# Substitutions in a minibinder against a PepSY-like protein

The target is a putative beta-lactamase-inhibitor-like PepSY-like domain-containing protein from Bacteroidales.

Target sequence: MKLKRIIMGMAIMMAGVFSASASDSFSRDVSILPTVAQELIGKNFKANVSLIKVDKTLGHIDEYDVVLTDGTEISFDRQGNLKEIETSQSKSVPKGLVPASIARYITSSHKGQHIVSLERKRNGWDIELSNGIDIRFDKEGNFLRYDD

Starting binder sequence: SEAADAGLSPEAREEARHMRELAREDPRFRRSYEFIQRVGRLPDEERERALASEPTRAALAEMLEIAEEKRGRDSLVFLYVRAMLIISERAAQ

In silico complex, binder last:
Amino acid sequence: MKLKRIIMGMAIMMAGVFSASASDSFSRDVSILPTVAQELIGKNFKANVSLIKVDKTLGHIDEYDVVLTDGTEISFDRQGNLKEIETSQSKSVPKGLVPASIARYITSSHKGQHIVSLERKRNGWDIELSNGIDIRFDKEGNFLRYDD
Amino acid sequence: SEAADAGLSPEAREEARHMRELAREDPRFRRSYEFIQRVGRLPDEERERALASEPTRAALAEMLEIAEEKRGRDSLVFLYVRAMLIISERAAQ
């Protein structure tokens, strides 16, 4: 499993080692997120926000990275639209956030598995299952291929 | 350490300052903080592995306990260390 961007940023900051483009900031205040991101979190998760990282390039916000108290990591673009969710291995990405066609494919083709990662791409969706299988879907949510 | 701060945002400098203050105050916190600093300086692949390791979780857990004792659960030091521990525990799965 690859590490999240939050893990890398926190480790670097805590160590006192800093790379270029160090305009990132941290907050615990959910109100700094765009309204659509606040609503997404409130509707789909019971866990509270633990920390928010605001990623910036040259002073401009690129994305928001959120850590919840249950270990879920969520990233949003500058407008608050969902980019990626990663859960712990034992927790599923909430059904409300998964396109219905993708959910149906997983239920019918991968019984007993659950989704632990969902990433929106320009051309579709990448997901990861609890058994480590990576699957790509197109923009309409149709199965394309298994990846790795 | 102040040279390492030069490229940080004001918020990030404030957070780094709080960590250093507690490290000066409490030798147990400093020992674990210095260990985490070493983890952060590792090359990418080694850092990912070390962050998921039991020694890293132990260091973060010690820092968390001391941060709660000396600064409280609402402090930035506590919240930051807690987030790191949550992420390290998840990475170990």

All structures here are computed, and each effect comes from comparing predicted interfaces, not from measurement.

1. Asp74Tyr leaves the binder's predicted hold on the target looser than that of the starting design, which remains the running best. The substitution trades a small acid in a binder loop for a large aromatic ring. Neither design has a reliable placement on the target, so no contact explains the loss.

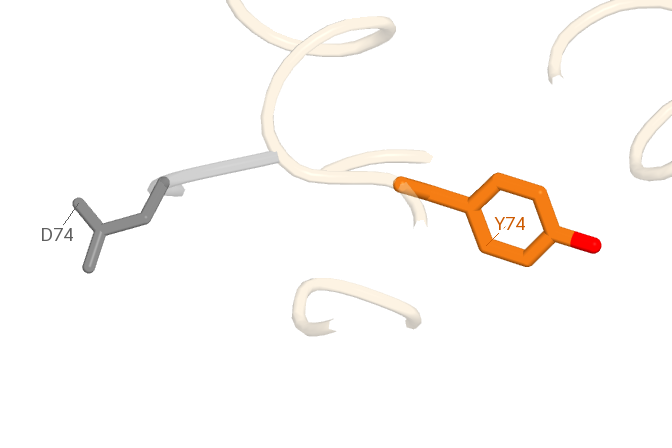
Asp74Tyr, with the old binder laid onto the new pose, the old side chain gray and the new one orange; target residues, blue in other close-ups, are too distant to be drawn. These views use one predicted model apiece and draw its polar contacts as dashes; the text goes by what most predictions agree on, which may be fewer bonds.

2. The Tyr80Leu mutant should bind about as well as the running best, according to the prediction, and is not kept. Leucine preserves a hydrophobic side chain in binder helix 6 but gives up the ring and hydroxyl. The complex is uncertain with either residue, so the tie says little about what this position needs.

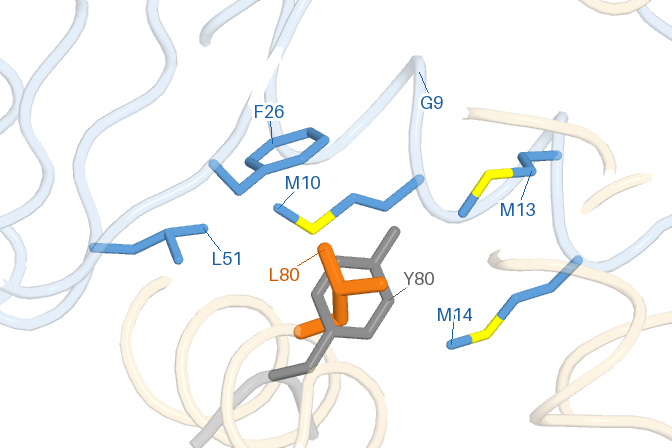
Tyr80Leu, with target Met10, Met13, Met14 and Phe26.

3. In predicted binding, the Ala83Met mutant is impaired, and alanine stays. A long, flexible side chain replaces a methyl group in binder helix 6. There may be too little room for it, but neither design docks clearly enough to show this.

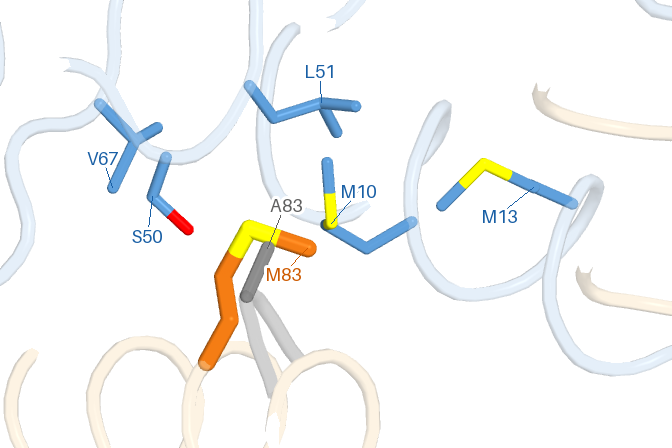
Ala83Met, with target Met10, Met13, Leu51 and Val67.

4. Set against the running best, the Ile87Leu mutant is predicted to bind tighter, and it takes over. The binder now settles into a defined position, with Leu87 in helix 6 resting against target Ile6 and Ile7 in a helix and Val67 and Glu73 in the strands. Leucine is the same size as isoleucine but branches farther from the backbone, which may suit both the binder helix and this largely hydrophobic site.

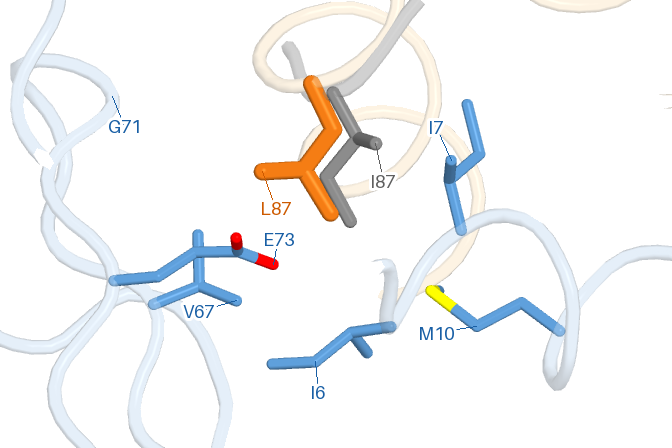
Ile87Leu, with target Ile6, Ile7, Val67 and Glu73.

5. When Arg90Phe is introduced into the running best, predicted binding declines sharply. Arg90, in binder helix 6, forms salt bridges with target Glu73 and Glu86 and hydrogen bonds to the backbone of Gly71 and Glu86. Phenylalanine can supply neither kind of interaction, which probably explains why the mutant has no dependable binding position. Arginine is retained.

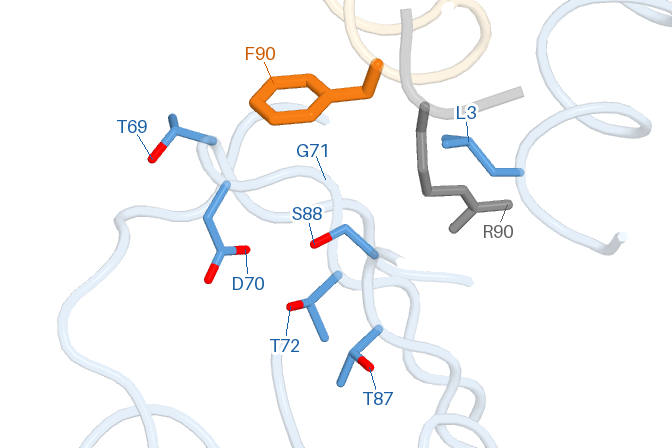
Arg90Phe, with target Thr69, Gly71, Thr87 and Ser88.

6. Leu87Phe leaves the binder's modelled hold much looser than that of the running best, so leucine stays. Binder Leu87 fits among target Ile6, Ile7, Val67 and Glu73, whereas with phenylalanine the whole arrangement becomes uncertain. Since isoleucine also does worse here, the site seems to select for shape as well as hydrophobicity.

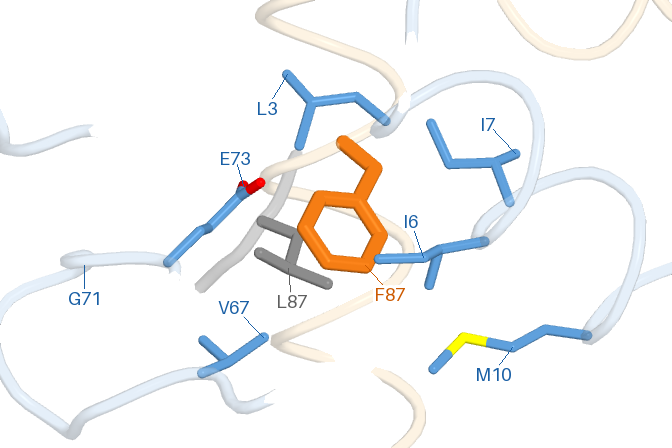
Leu87Phe, with target Ile6, Ile7, Val67 and Glu73.

7. The Glu15Ile mutant is expected to bind far more tightly than the running best, and replaces it. Glu15, in binder helix 2, only grazes target Phe26, while isoleucine lies against both Met13 and Phe26. Binder Glu11 and Ala12 also come into contact with that ring, and binder Arg82 gains a hydrogen bond to target Ser50. Replacing a charge with a hydrocarbon likely lets helix 2 close onto this nonpolar patch.

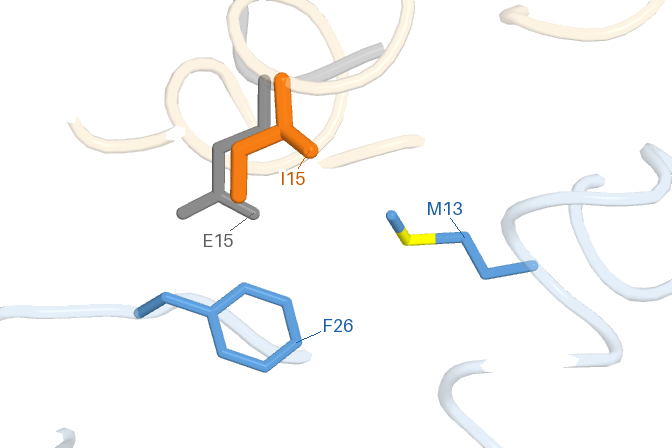
Glu15Ile, with target Met13 and Phe26.

8. In predicted binding, the Tyr80Asn mutant is severely impaired and is dropped. In the running best, binder Tyr80 nestles among target Met10, Met13, Met14 and Phe26 and hydrogen bonds to the Met10 backbone. With asparagine, the binder can no longer be placed reliably. The short, polar amide presumably cannot fill the space between these hydrophobic side chains.

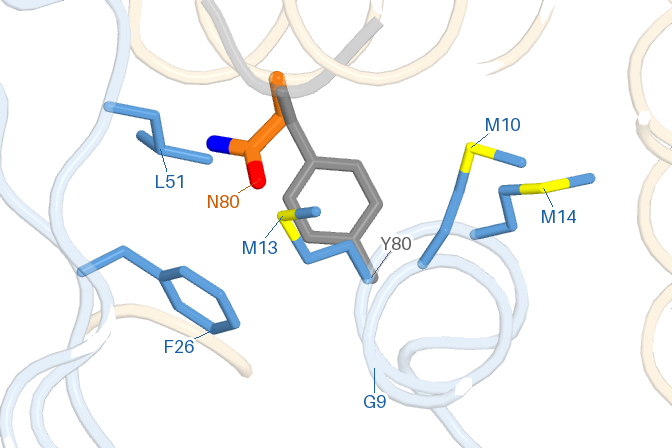
Tyr80Asn, with target Met10, Met13, Met14 and Phe26.

9. Compared with the running best, the Arg41Trp mutant is computed to bind more weakly and is set aside. Arg41, in binder helix 3, only brushes target Ala15 and Val17, while tryptophan leans on Ala15 and hydrogen bonds to its backbone. Binder Leu8 also gains target Phe18, but binder Ala12 and Leu87 lose target Phe26 and Ile6, respectively. The gains at the edge may cost more valuable packing elsewhere.

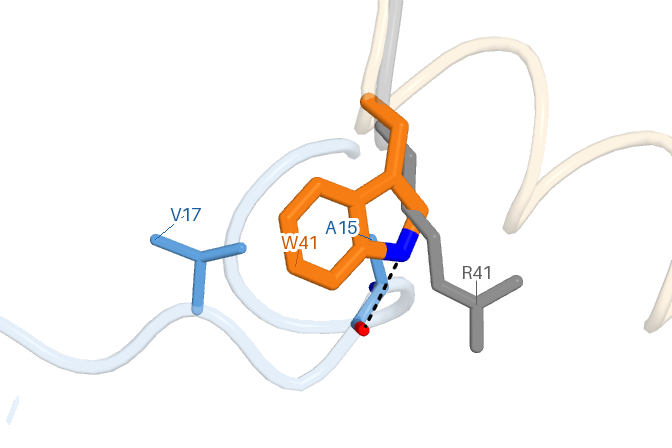
Arg41Trp, with target Ala15 and Val17.

10. When Tyr80Phe is introduced into the running best, modelled binding falls steeply, and tyrosine stays. The ring still touches target Met10, Met13, Met14 and Phe26, but the hydrogen bond to the Met10 backbone is gone. Binder Gln37 also loses its packing against target Met14, while binder Glu48 gains a hydrogen bond to the backbone of target Leu3. Only the hydroxyl is removed, which suggests that its bond is an important anchor in this complex.

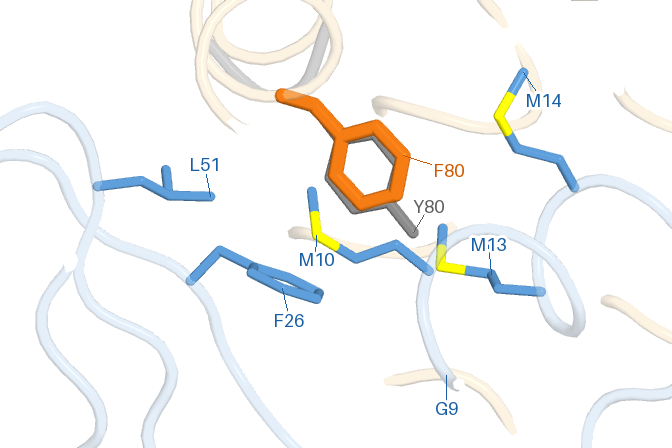
Tyr80Phe, with target Met10, Met13, Met14 and Phe26.

11. Arg41Met loosens the binder's predicted hold relative to the running best and is not adopted. Arginine skims target Ala15 and Val17, and methionine skims Ala15 alone. Binder Leu8, Leu51 and Met84 gain contacts with target Phe18, Leu3 and Ile7, respectively, so the contacts do not readily explain the decline.

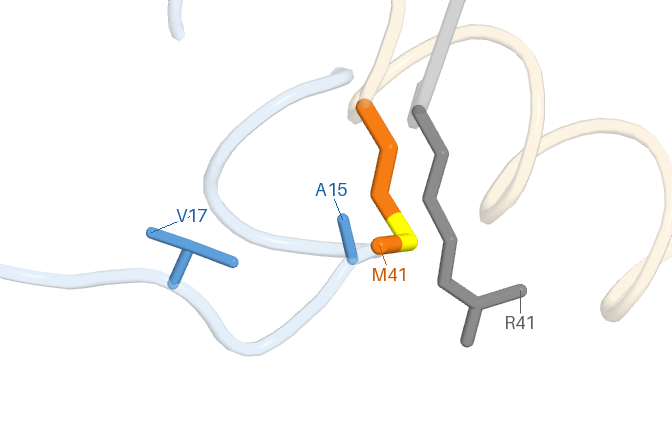
Arg41Met, with target Ala15 and Val17.

12. The Tyr80Lys mutant is expected to bind far less tightly than the running best and is discarded. Lysine touches target Met13 and Val17, giving up tyrosine's backbone hydrogen bond and its contacts with Met10, Met14 and Phe26. The binder moves: its Ala12 and Ile15 leave target Met13 and its Met19 leaves target Met14, although its Ala91 reaches target Ile6. A charged group is probably too costly to bury among the methionines.

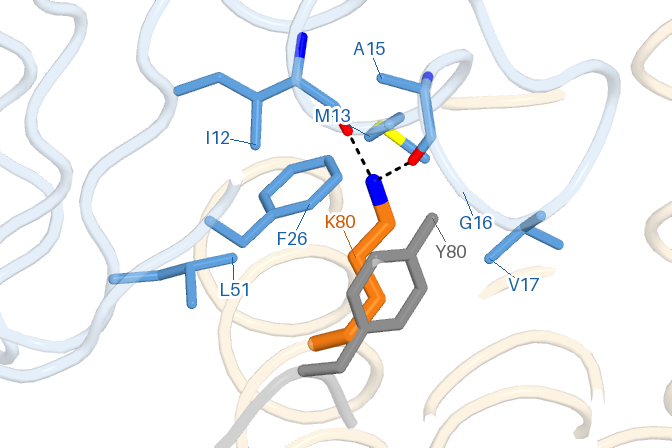
Tyr80Lys, with target Met13, Val17 and Phe26.

13. In computed binding, the Glu11Lys mutant is greatly impaired, so glutamate remains. Glu11, in binder helix 2, lies against target Phe26, and reversing its charge leaves no well-defined complex. The glutamate has no salt bridge with the target to lose, so the contacts do not account for so large an effect. Broader electrostatics or the stability of the helix may be involved.

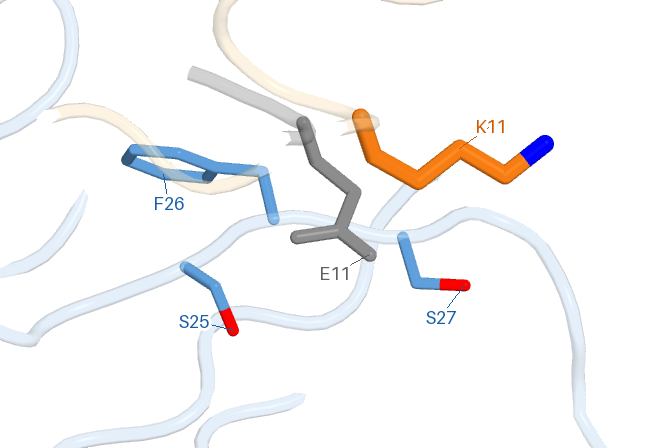
Glu11Lys, with target Ser25, Phe26 and Ser27.

14. The Glu48Gln mutant and the running best are predicted to bind about the same, and the substitution is not carried forward. Both side chains reach from binder helix 4 to target Met8, and glutamine also touches Leu3. Binder Leu51 gains target Leu3 too, while binder Leu87 loses target Ile6. The two residues are similar in shape, so the charge appears to matter little here.

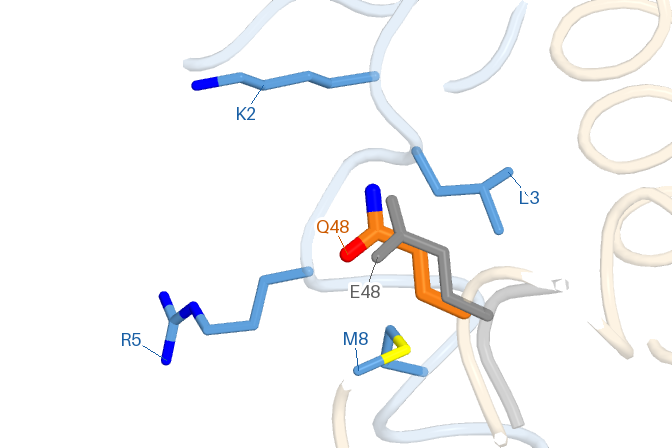
Glu48Gln, with target Lys2, Leu3, Arg5 and Met8.

15. When Ala12Glu is introduced into the running best, predicted binding declines, and alanine is kept. Binder Ala12 sits against target Met13 and Phe26. Glutamate retains only Phe26, and the neighbouring binder Ile15 loses touch with that ring. A larger, charged side chain likely disturbs the close fit of helix 2 on this hydrophobic patch.

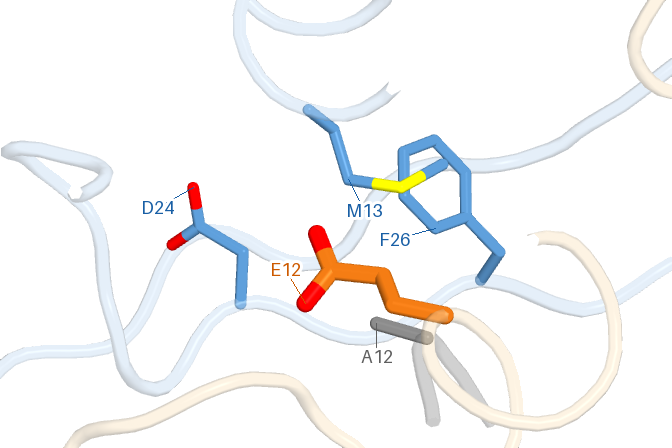
Ala12Glu, with target Met13, Asp24 and Phe26.

16. Arg90Lys leaves the binder's predicted hold tighter, and the mutant becomes the running best. Lysine keeps the hydrogen bonds to the backbone of target Gly71 and Glu86, the contacts with Gly71 and Ser88, and the salt bridge with Glu73. The salt bridge with target Glu86 gives way to packing, and binder Arg82 loses its hydrogen bond to target Ser50. The smaller charged group may fit better, though the contacts alone do not explain the gain.

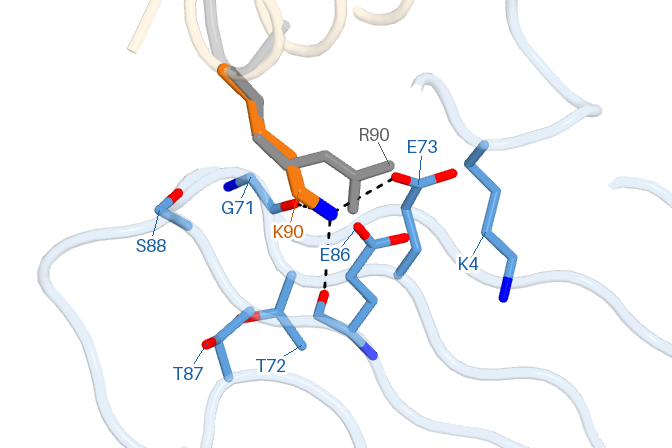
Arg90Lys, with target Gly71, Glu73, Glu86 and Ser88.

17. The Tyr80Arg mutant is expected to bind much less tightly than the running best and is rejected. Arginine keeps target Phe26 but loses tyrosine's contacts with Met10, Met13 and Met14, along with the backbone hydrogen bond. The binder changes position, drawing its Ala12 and Ile15 off target Met13 and its Tyr33 off target Met14. As with lysine at this position, the nonpolar pocket appears to exclude a charge.

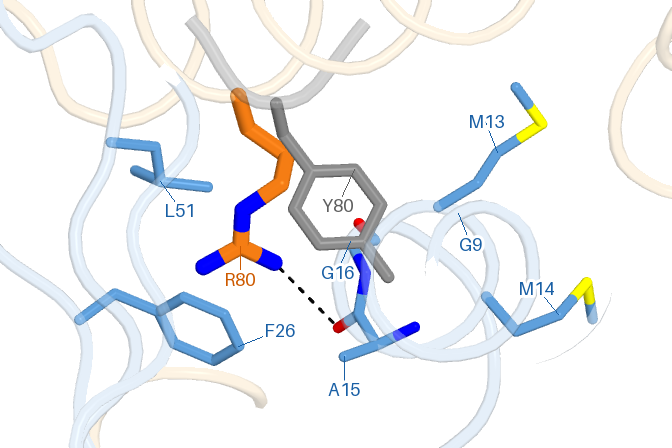
Tyr80Arg, with target Met13, Met14 and Phe26.

The best design overall carries Glu15Ile, Ile87Leu and Arg90Lys. It has a confidently modelled interface and is predicted to bind far better than the start.

Final binder sequence: SEAADAGLSPEAREIARHMRELAREDPRFRRSYEFIQRVGRLPDEERERALASEPTRAALAEMLEIAEEKRGRDSLVFLYVRAMLILSEKAAQ

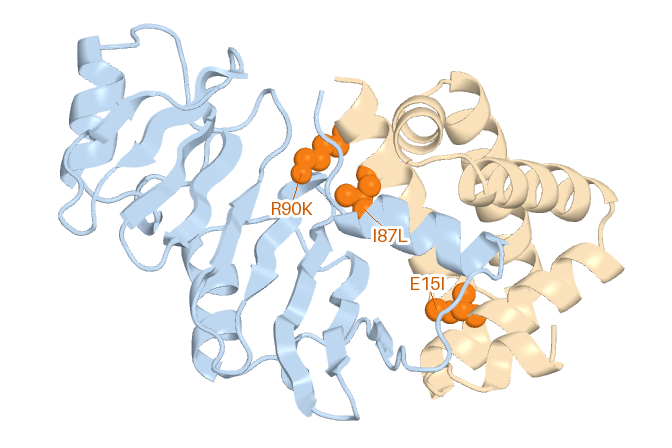
The whole final complex, with the target pale blue, the binder pale orange and the side chains that differ from the start shown as orange spheres.

The predictions favor a binder that covers the target's methionine-rich helix and the adjoining strands with closely fitted hydrophobic side chains. Binder position 80 is central and calls for tyrosine, whose ring sits among target Met10, Met13, Met14 and Phe26 while its hydroxyl bonds to the backbone. Phenylalanine, asparagine, lysine and arginine all fare far worse there, and leucine's tie comes only from a design with no settled placement.

Binder position 87 prefers leucine to isoleucine or phenylalanine against target Ile6, Ile7 and Val67. Facing target Met13 and Phe26, the favored binder residues are a hydrophobic isoleucine at 15 and a small alanine at 12. Binder position 90 appears to need a positively charged hydrogen bond donor for target Glu73 and the nearby backbone, with lysine ahead of arginine.

The predictions also favor keeping binder Glu11 and Arg41 and, on less certain structures, Asp74 and Ala83, while position 48 accepts glutamate or glutamine. They weigh most clearly against glutamate at binder positions 12 and 15, a positive charge at 11 or 80, phenylalanine at 87 or 90, and loss of the Tyr80 hydroxyl once the binder is well seated.